Biochemist: The target is tail completion protein gp17 from Wohlfahrtiimonas chitiniclastica.

Target sequence: MNQLIFNLFYQDDELKKLLTHKGMPQIFSGGLAPLDGALPYVTWQIISKVPTQTMGNQTKNNRSRIQFDIYSSDERQALQIQKLFNQRLERIGYVLRSAGPMREPETKHYRISQDVSFITGDLYE

Starting minibinder sequence: SLEALLEVAEKYIKWFKKVVKRYGYVDKDILWIFLHFLGMELKKAGVSKELRKQILRDVHITIMSLAGKESLEEIKREADRTVDIISRLQN

Backbone model:
């Protein structure tokens, strides 16, 4: 999982540039966020893992559903990150749903939320 | 530069201190991603493999010790395994 997440964001120079702040990567798991309020950032959380196939009653891989949330003070920047992320994603997975950009009422930041499906196993963990 | 990247490592430690103070744990997935990123940047800066591994190990141990949940020996073992994996991924 960790290697897959890293590769989606930090093998691409454009995404790396957008999601690095003062030398720190701006991707976080769960409900965590930059404590200094830096934008943009992305959060990810695992929604489910389901065995994808059994040949002879053995599970070899999992299909993981992962929610990614893109946060930015700039709607156009949020859409740019989404576009670049989706371009990287198309080789290894699928967007299952997408919502936003929507403006968060408390922070006034824009959020794009996407559920993504990957095949995962022990290859990168 | 190496000096700039050591400052980034200090920023990681400060961030995890705040997270541990607020939530009481270290998220190992976030730690892995930060260490992998730091190792990648150290390699681009020309830092030797042995020094990169030492830096990542020291950062891992420091951060995992913040939560106080594991013995120092367990933390060291996890750090060695994690750094070895990251080092192989980066050559």
């Amino acid at each position: 999982m960790n290697q897959l997440i890293f590769n989606l964001f930090y093998q691409d120079d454009e995404l790396k540039k957008l999601l690095t702040h003062k030398g720190m990567p701006q991707i976080f798991s769960g409900g965590l966020a930059p404590l200094d309020g830096a934008l943009p950032y992305v959060t990810w959380q695992i929604i489910s893992k389901v065995p994808t196939q059994t040949m002879g009653n053995q599970t070899k891989n999992n299909r993981s559903r992962i929610q990614f949330d893109i946060y930015s003070s700039d709607e156009r920047q949020a859409l740019q990150i989404q576009k670049l992320f989706n371009q990287r994603l198309e080789r290894i997975g699928y967007v299952l749903r997408s919502a936003g950009p929507m403006r968060e009422p408390e922070t006034k930041h824009y959020r794009i939320s996407q559920d993504v499906s990957f095949i995962t196993g022990d290859l990168y963990e | 530069s190496l000096e700039a990247l050591l400052e980034v490592a200090e920023k990681y430690i400060k961030w995890f201190k705040k997270v541990v103070k607020r939530y009481g744990y270290v998220d190992k997935d976030i730690l892995w991603i930060f260490l992998h990123f730091l190792g990648m940047e150290l390699k681009k800066a020309g830092v030797s493999k042995e020094l990169r591994k030492q830096i990542l190990r020291d950062v891992h141990i420091t951060i995992m010790s913040l939560a106080g949940k594991e013995s120092l020996e367990e933390i060291k073992r996890e750090a060695d395994r994690t750094v070895d994996i990251i080092s192989r991924l980066q050559n």

All structures and binding outcomes here are computed predictions, not measurements.

Would a binder variant with Asp29 to Leu and Ile33 to Val outcompete the starting sequence?

Structural biologist: No, it is predicted to lose. In binder helix 2, Asp29 hydrogen-bonds to target Asn2, and Ile33 rests against target Ile5 and Trp44. With the replacements the binder shifts: Leu29 takes over Ile5, Val33 moves to target Phe6, Tyr10 and Pro25, and the hydrogen bonds to target Asn2 and Ser29 disappear. Either replacement could be responsible. The start remains the parent sequence, which changes only when a variant beats it.

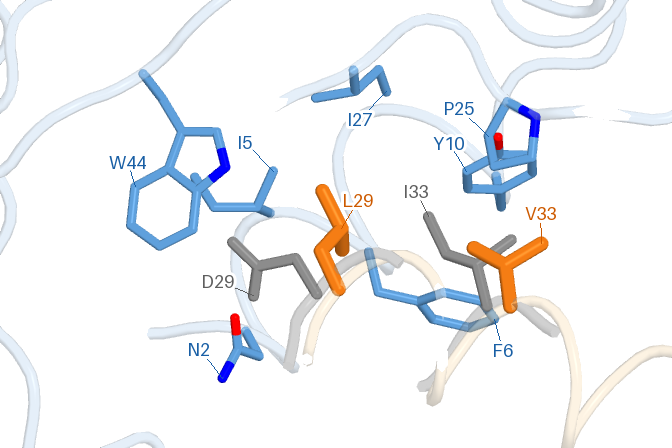
Asp29 to Leu and Ile33 to Val near target Asn2, Phe6 and Trp44, with old side chains gray, new ones orange and target residues blue. These views use one predicted model apiece and draw its polar contacts as dashes; only those that persist from model to model count as bonds in the text.

Biochemist: Is the Phe37 to Tyr variant worse at binding than the parent sequence?

Structural biologist: No, it is predicted to be equivalent. Either ring lies among target Phe6, Tyr10, Lys16, Thr20 and Pro25. Tyrosine adds a hydrogen bond to Thr20, which may only repay the cost of taking its hydroxyl out of water.

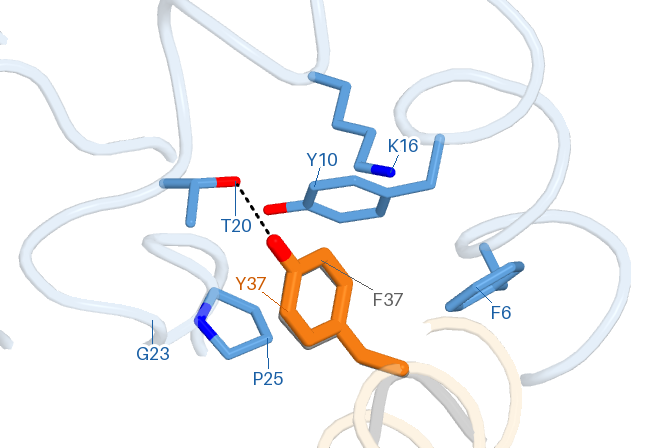
Phe37 to Tyr beside target Phe6, Tyr10 and Thr20.

Biochemist: Where does Asp27 to Leu land relative to the parent sequence?

Structural biologist: Far below it, with no reliable placement predicted. Asp27, in a binder loop, hydrogen-bonds to target Ser29 and touches Leu32. Leucine's side chain cannot make that bond, so a polar anchor is probably lost.

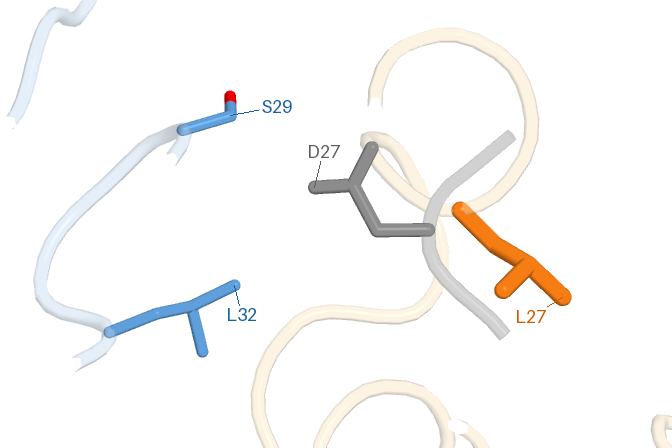
Asp27 to Leu beside target Ser29 and Leu32.

Biochemist: Would Val8 to His with Trp15 to Leu outcompete the parent sequence?

Structural biologist: No, it is expected to lose heavily, and its docking is uncertain. In binder helix 1, Val8 meets target Gly23, while Trp15 spans target Met24, Phe28 and Leu35. Leucine may cover too little of that hydrophobic patch, or histidine may crowd Gly23; the pair leaves this open.

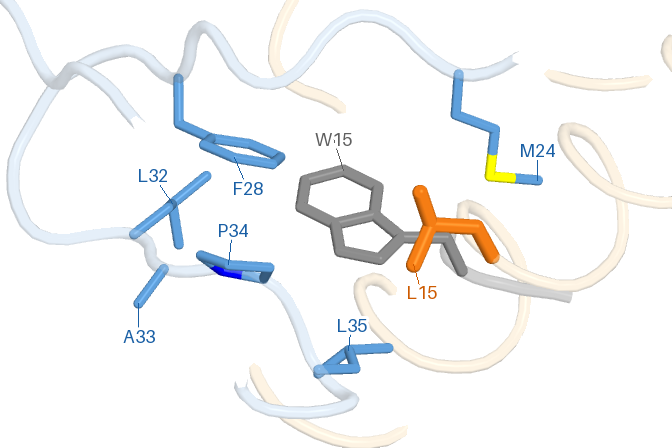
Trp15 to Leu near target Met24, Phe28 and Leu35.

Biochemist: Is Phe37 to Glu worse at binding than the parent sequence?

Structural biologist: Yes, it is predicted to be worse, and no dependable complex emerges. Glutamate removes the ring lying against target Phe6, Tyr10 and Pro25. Nearby target Lys16 apparently cannot compensate for putting a charge in such nonpolar surroundings.

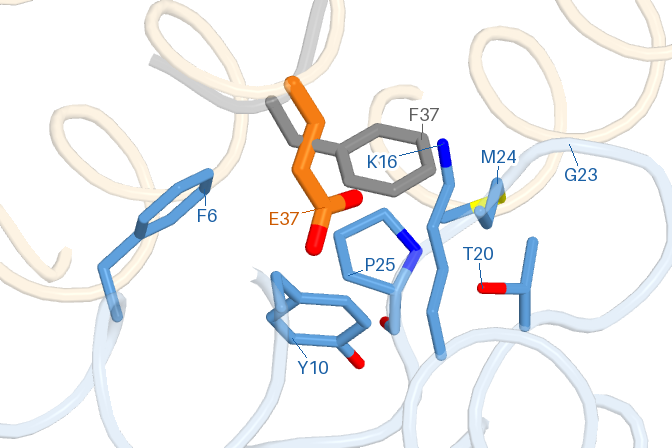
Phe37 to Glu, overlaid on the parent pose near target Phe6, Tyr10 and Lys16.

Biochemist: Where does Ile33 to Glu land?

Structural biologist: Far below the parent sequence in the predictions, without a well-defined binding position. Isoleucine contacts target Ile5 and Trp44, where a carboxylate would probably shed water with no positive partner in return.

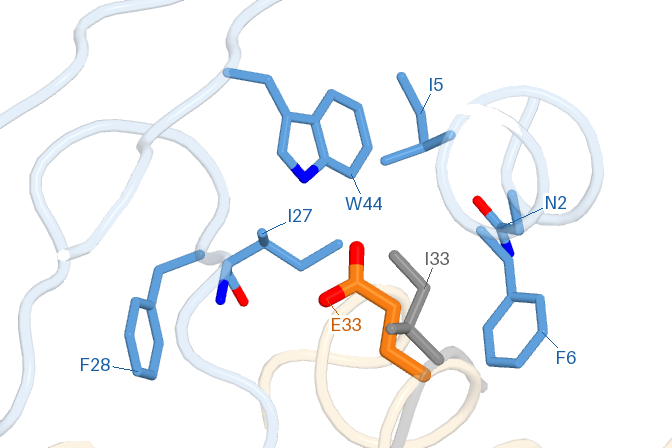
Ile33 to Glu, overlaid on the parent pose near target Ile5 and Trp44.

Biochemist: Would Phe34 to Gln outcompete the parent sequence?

Structural biologist: No, it is predicted to lose by a wide margin. Phe34, in binder helix 2, lies against target Met24 and Pro25. Glutamine seems a poor fit in this sequence, but the variant cannot be placed reliably, so contacts do not tell us why.

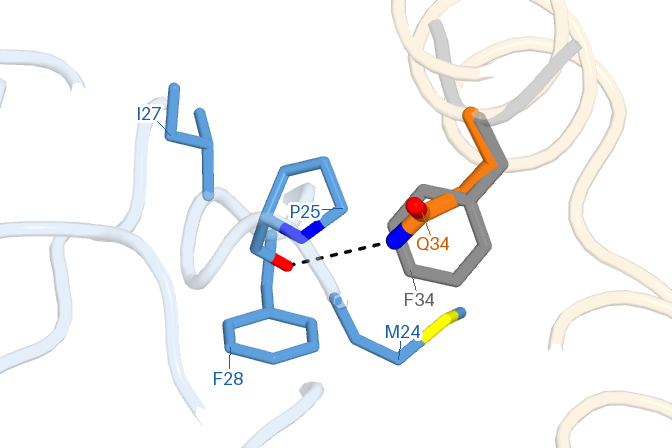
Phe34 to Gln beside target Met24 and Pro25.

Biochemist: Is Val19 to Arg with Ile30 to Gln worse at binding than the parent sequence?

Structural biologist: No, it is predicted to be far better, and becomes the new parent sequence. In helix 1, Val19 only grazes target Leu35, whereas the longer arginine lies along target Leu32 and Leu35 and hydrogen-bonds to the Ala33 backbone. In helix 2, Gln30 keeps isoleucine's contact with target Phe28, gives up Leu32, and hydrogen-bonds to the backbone of target strand residues Ile27 and Ser29. Both replacements plausibly satisfy exposed backbone groups, though neither can take the credit alone.

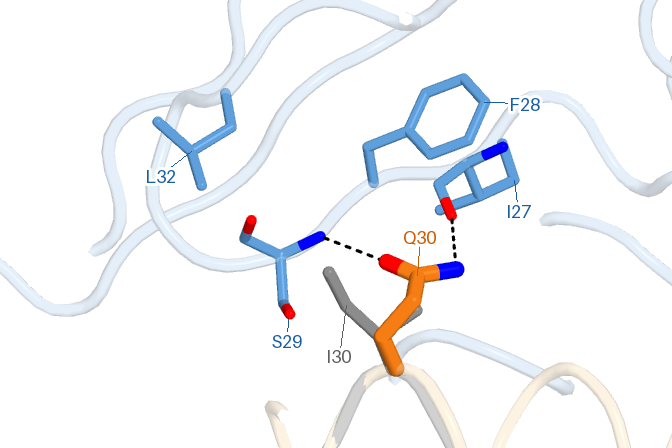
Ile30 to Gln beside target Ile27, Phe28 and Ser29.

Biochemist: Where does Leu89 to Lys land relative to this new parent sequence?

Structural biologist: On par in predicted binding, so leucine stays. This helix 4 position touches target Gln3 either way, perhaps because lysine's hydrocarbon stem can stand in for leucine.

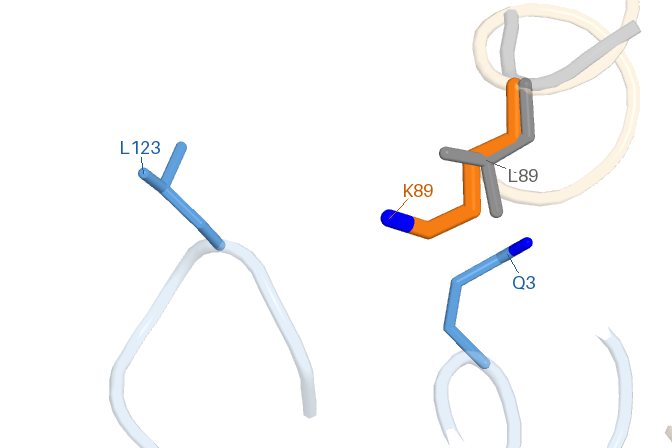
Leu89 to Lys near target Gln3 and Leu123.

Biochemist: Would Arg22 to Phe outcompete the parent sequence?

Structural biologist: Plausibly not; they are modelled as evenly matched, and arginine stays. Both side chains only brush target Leu35 from helix 1, probably too lightly for a hydrophobic ring to add much.

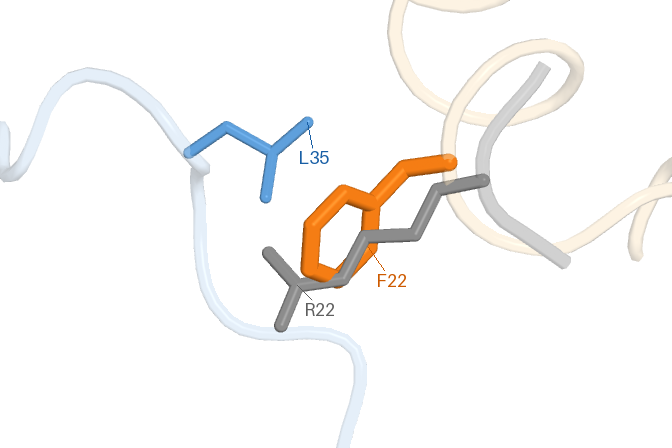
Arg22 to Phe beside target Leu35.

Biochemist: Is Phe34 to Asn worse at binding than the parent sequence?

Structural biologist: No, it is predicted to be better, and Asn34 joins the parent sequence. The contacts do not explain this: phenylalanine sits against target Met24 and Pro25, while asparagine hardly reaches them. Glutamine's poor showing here comes from a sequence without Arg19 and Gln30, so either side-chain length or the surroundings could make the difference.

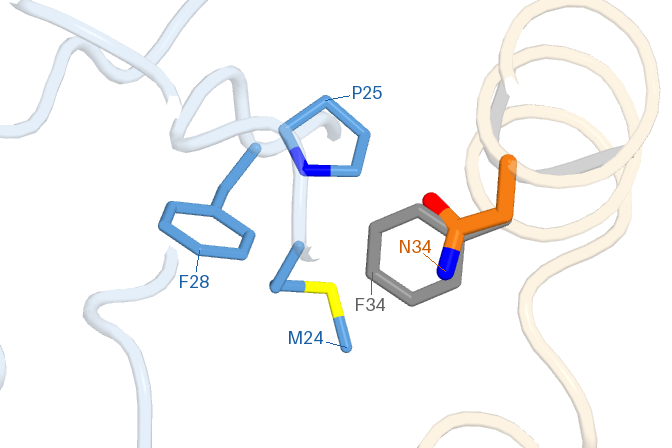
Phe34 to Asn near target Met24, Pro25 and Phe28.

Biochemist: Where does Ile33 to Lys with Phe37 to Ile land?

Structural biologist: Far below the parent sequence, with no trustworthy complex predicted. Binder Ile33 now contacts target Trp44, and Phe37 fills a broad site including target Phe6, Phe9 and Pro25. Burying a charge, losing the ring, or both could account for it.

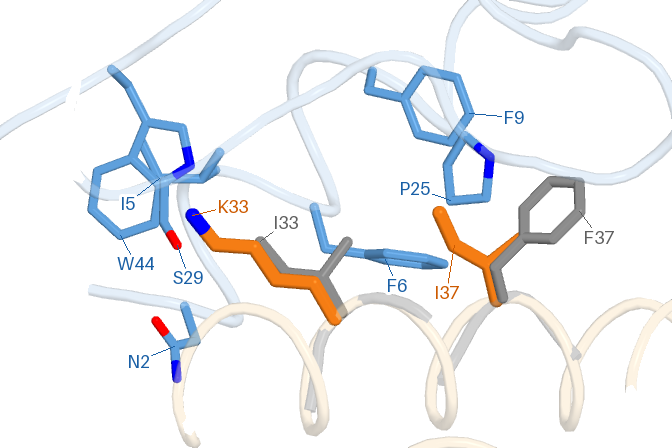
Ile33 to Lys and Phe37 to Ile, overlaid on the parent pose near target Phe6, Phe9 and Trp44.

Biochemist: Would Tyr23 to Lys outcompete the parent sequence?

Structural biologist: No, it is expected to lose. Tyr23, in binder helix 1, leans on target Leu32, while lysine finds no lasting partner. Binder Trp15 picks up target Leu32 and Leu35, but that apparently does not replace the cover given by tyrosine's flat ring.

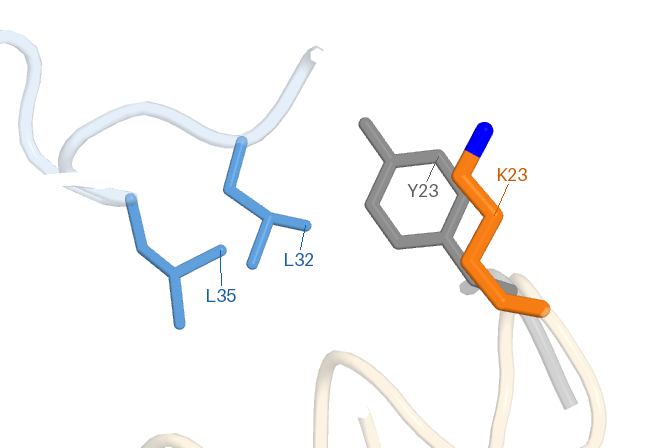
Tyr23 to Lys near target Leu32 and Leu35.

Biochemist: Is His36 to Leu with Leu89 to Val worse at binding than the parent sequence?

Structural biologist: Yes, its predicted binding is worse. In helix 2, Leu36 keeps histidine's contact with target Phe6 and adds Gln3, which binder position 89 also still touches. The contacts offer no clear reason, and neither replacement can be singled out.

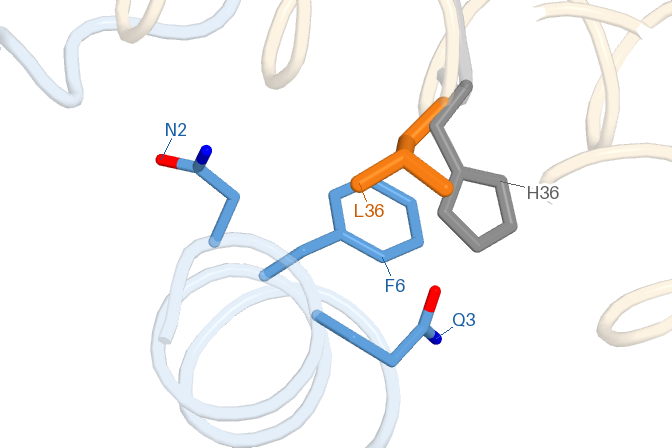
His36 to Leu beside target Gln3 and Phe6.

Biochemist: Where does His36 to Trp with Leu89 to Asn land?

Structural biologist: Far below the parent sequence, as computed. Trp36 keeps target Phe6 and adds Gln3, and Asn89 still meets Gln3. Elsewhere, binder Phe37 loses target Phe9, and binder Glu41 trades its hydrogen bond with target Tyr10 for a salt bridge with Lys16. The bulky tryptophan may disturb its neighbours, though asparagine, which tends to destabilize helices, could also contribute.

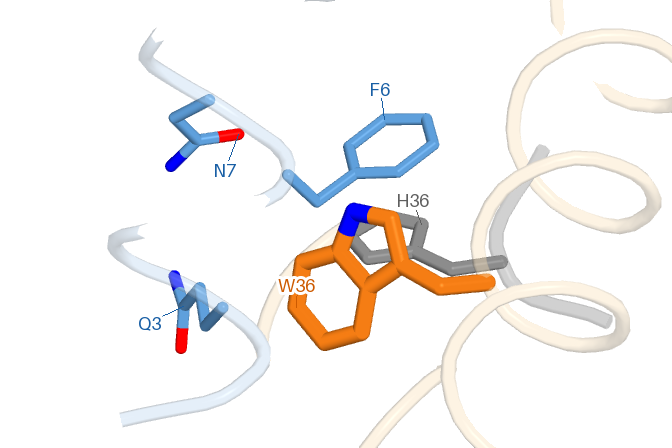
His36 to Trp beside target Gln3, Phe6 and Asn7.

Biochemist: Would Ile33 to Phe outcompete the parent sequence?

Structural biologist: Plausibly not; the predictions have them level, so isoleucine stays. The ring reaches target Ile5, Phe6, Phe9, Pro25 and Ile27, but binder positions 29 and 33 both let go of target Trp44. It looks like an even trade of hydrophobic surfaces.

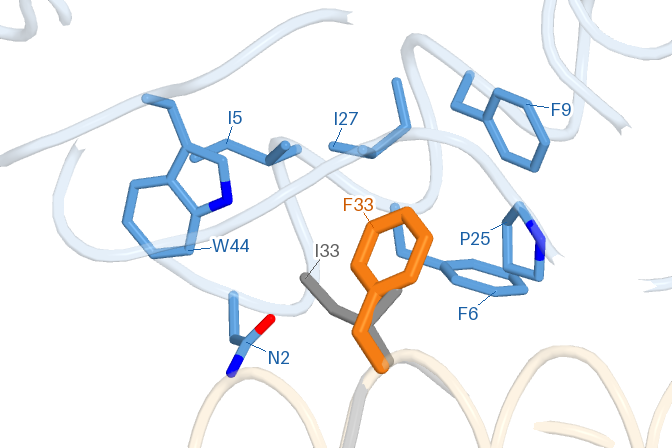
Ile33 to Phe among target Ile5, Phe6, Phe9 and Trp44.

Biochemist: Is Val8 to Ser with Ile33 to Thr worse at binding than the parent sequence?

Structural biologist: Yes, it is predicted to be much worse. Val8 sits against target Gly23, which serine only skims. Thr33 loses isoleucine's contact with target Trp44 and scarcely reaches Phe6, Pro25 and Ile27. Both replacements are smaller and more polar, so looser packing at either site may be responsible.

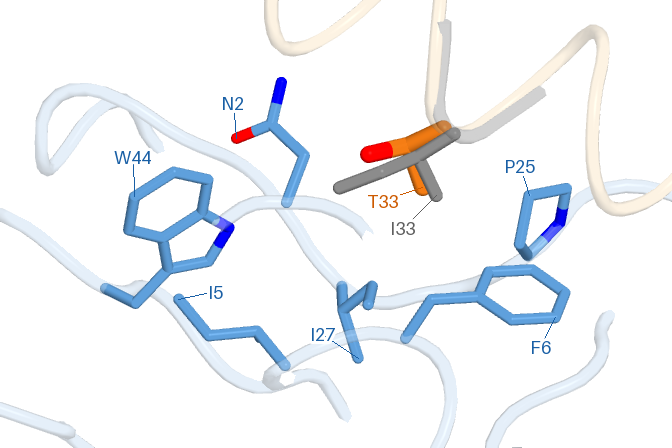
Ile33 to Thr near target Phe6, Pro25, Ile27 and Trp44.

Biochemist: Where does Phe37 to Ala land?

Structural biologist: Far below the parent sequence in predicted binding. The ring contacts target Phe6, Phe9, Tyr10, Lys16, Thr20, Gly23 and Pro25. Alanine's methyl group makes only glancing contact with Phe6, Tyr10 and Pro25, presumably leaving the site largely empty.

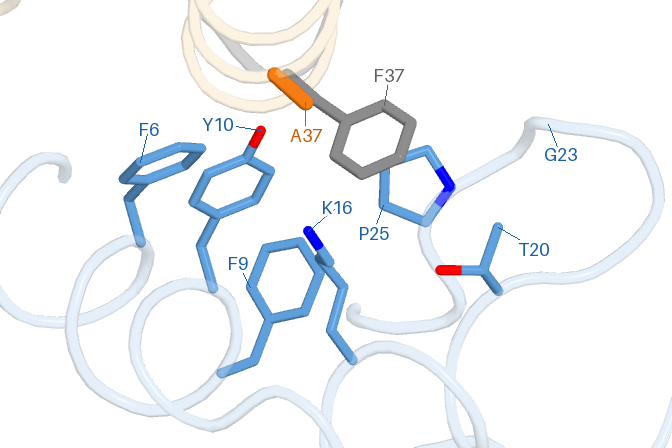
Phe37 to Ala among target Phe6, Phe9, Tyr10 and Pro25.

Biochemist: Would Phe37 to Ser outcompete the parent sequence?

Structural biologist: No, it is expected to lose badly. The ring's broad contact shrinks to faint touches on target Phe6, Phe9 and Pro25. A small polar group seems unable to replace an aromatic surface here.

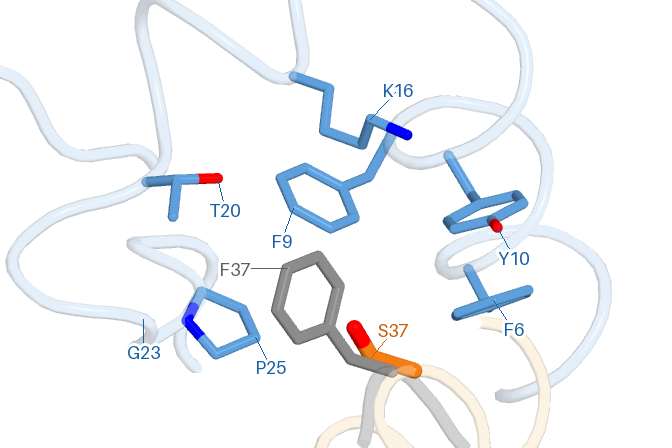
Phe37 to Ser among target Phe6, Phe9, Tyr10 and Pro25.

Biochemist: Which sequence ranks best overall?

Structural biologist: The one carrying Val19 to Arg, Ile30 to Gln and Phe34 to Asn. It is predicted to bind far better than the start, with a confidently modelled interface.

Final sequence: SLEALLEVAEKYIKWFKKRVKRYGYVDKDQLWINLHFLGMELKKAGVSKELRKQILRDVHITIMSLAGKESLEEIKREADRTVDIISRLQN

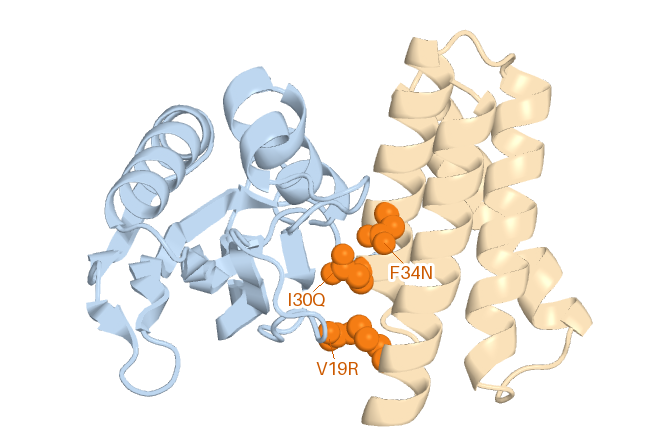
The final complex, with the target pale blue, the binder pale orange, and binder Arg19, Gln30 and Asn34 as orange spheres.

Biochemist: What does this target want from a binder?

Structural biologist: The predictions favor a hydrophobic centre on helix 2. Binder position 37 does best with an aromatic ring, Phe or Tyr, against target Phe6, Tyr10 and Pro25, and position 33 with a sizeable nonpolar side chain, Ile or Phe.

Around that centre they favor hydrogen bonds: binder Asp27 to target Ser29, and the pair of Arg19 and Gln30 reaching the target backbone at Ala33, Ile27 and Ser29. With that pair present, Asn is preferred to Phe at binder position 34, and Tyr23 is preferred to Lys against target Leu32. Keeping binder Val8, Trp15, Asp29 and His36 looks prudent, though the evidence comes only from paired replacements. Binder position 22 tolerates Phe and position 89 tolerates Lys, without gain.

The predictions argue against small or charged side chains at binder positions 33 and 37, against trading Asp27 for leucine, and against assuming that more contact means tighter binding.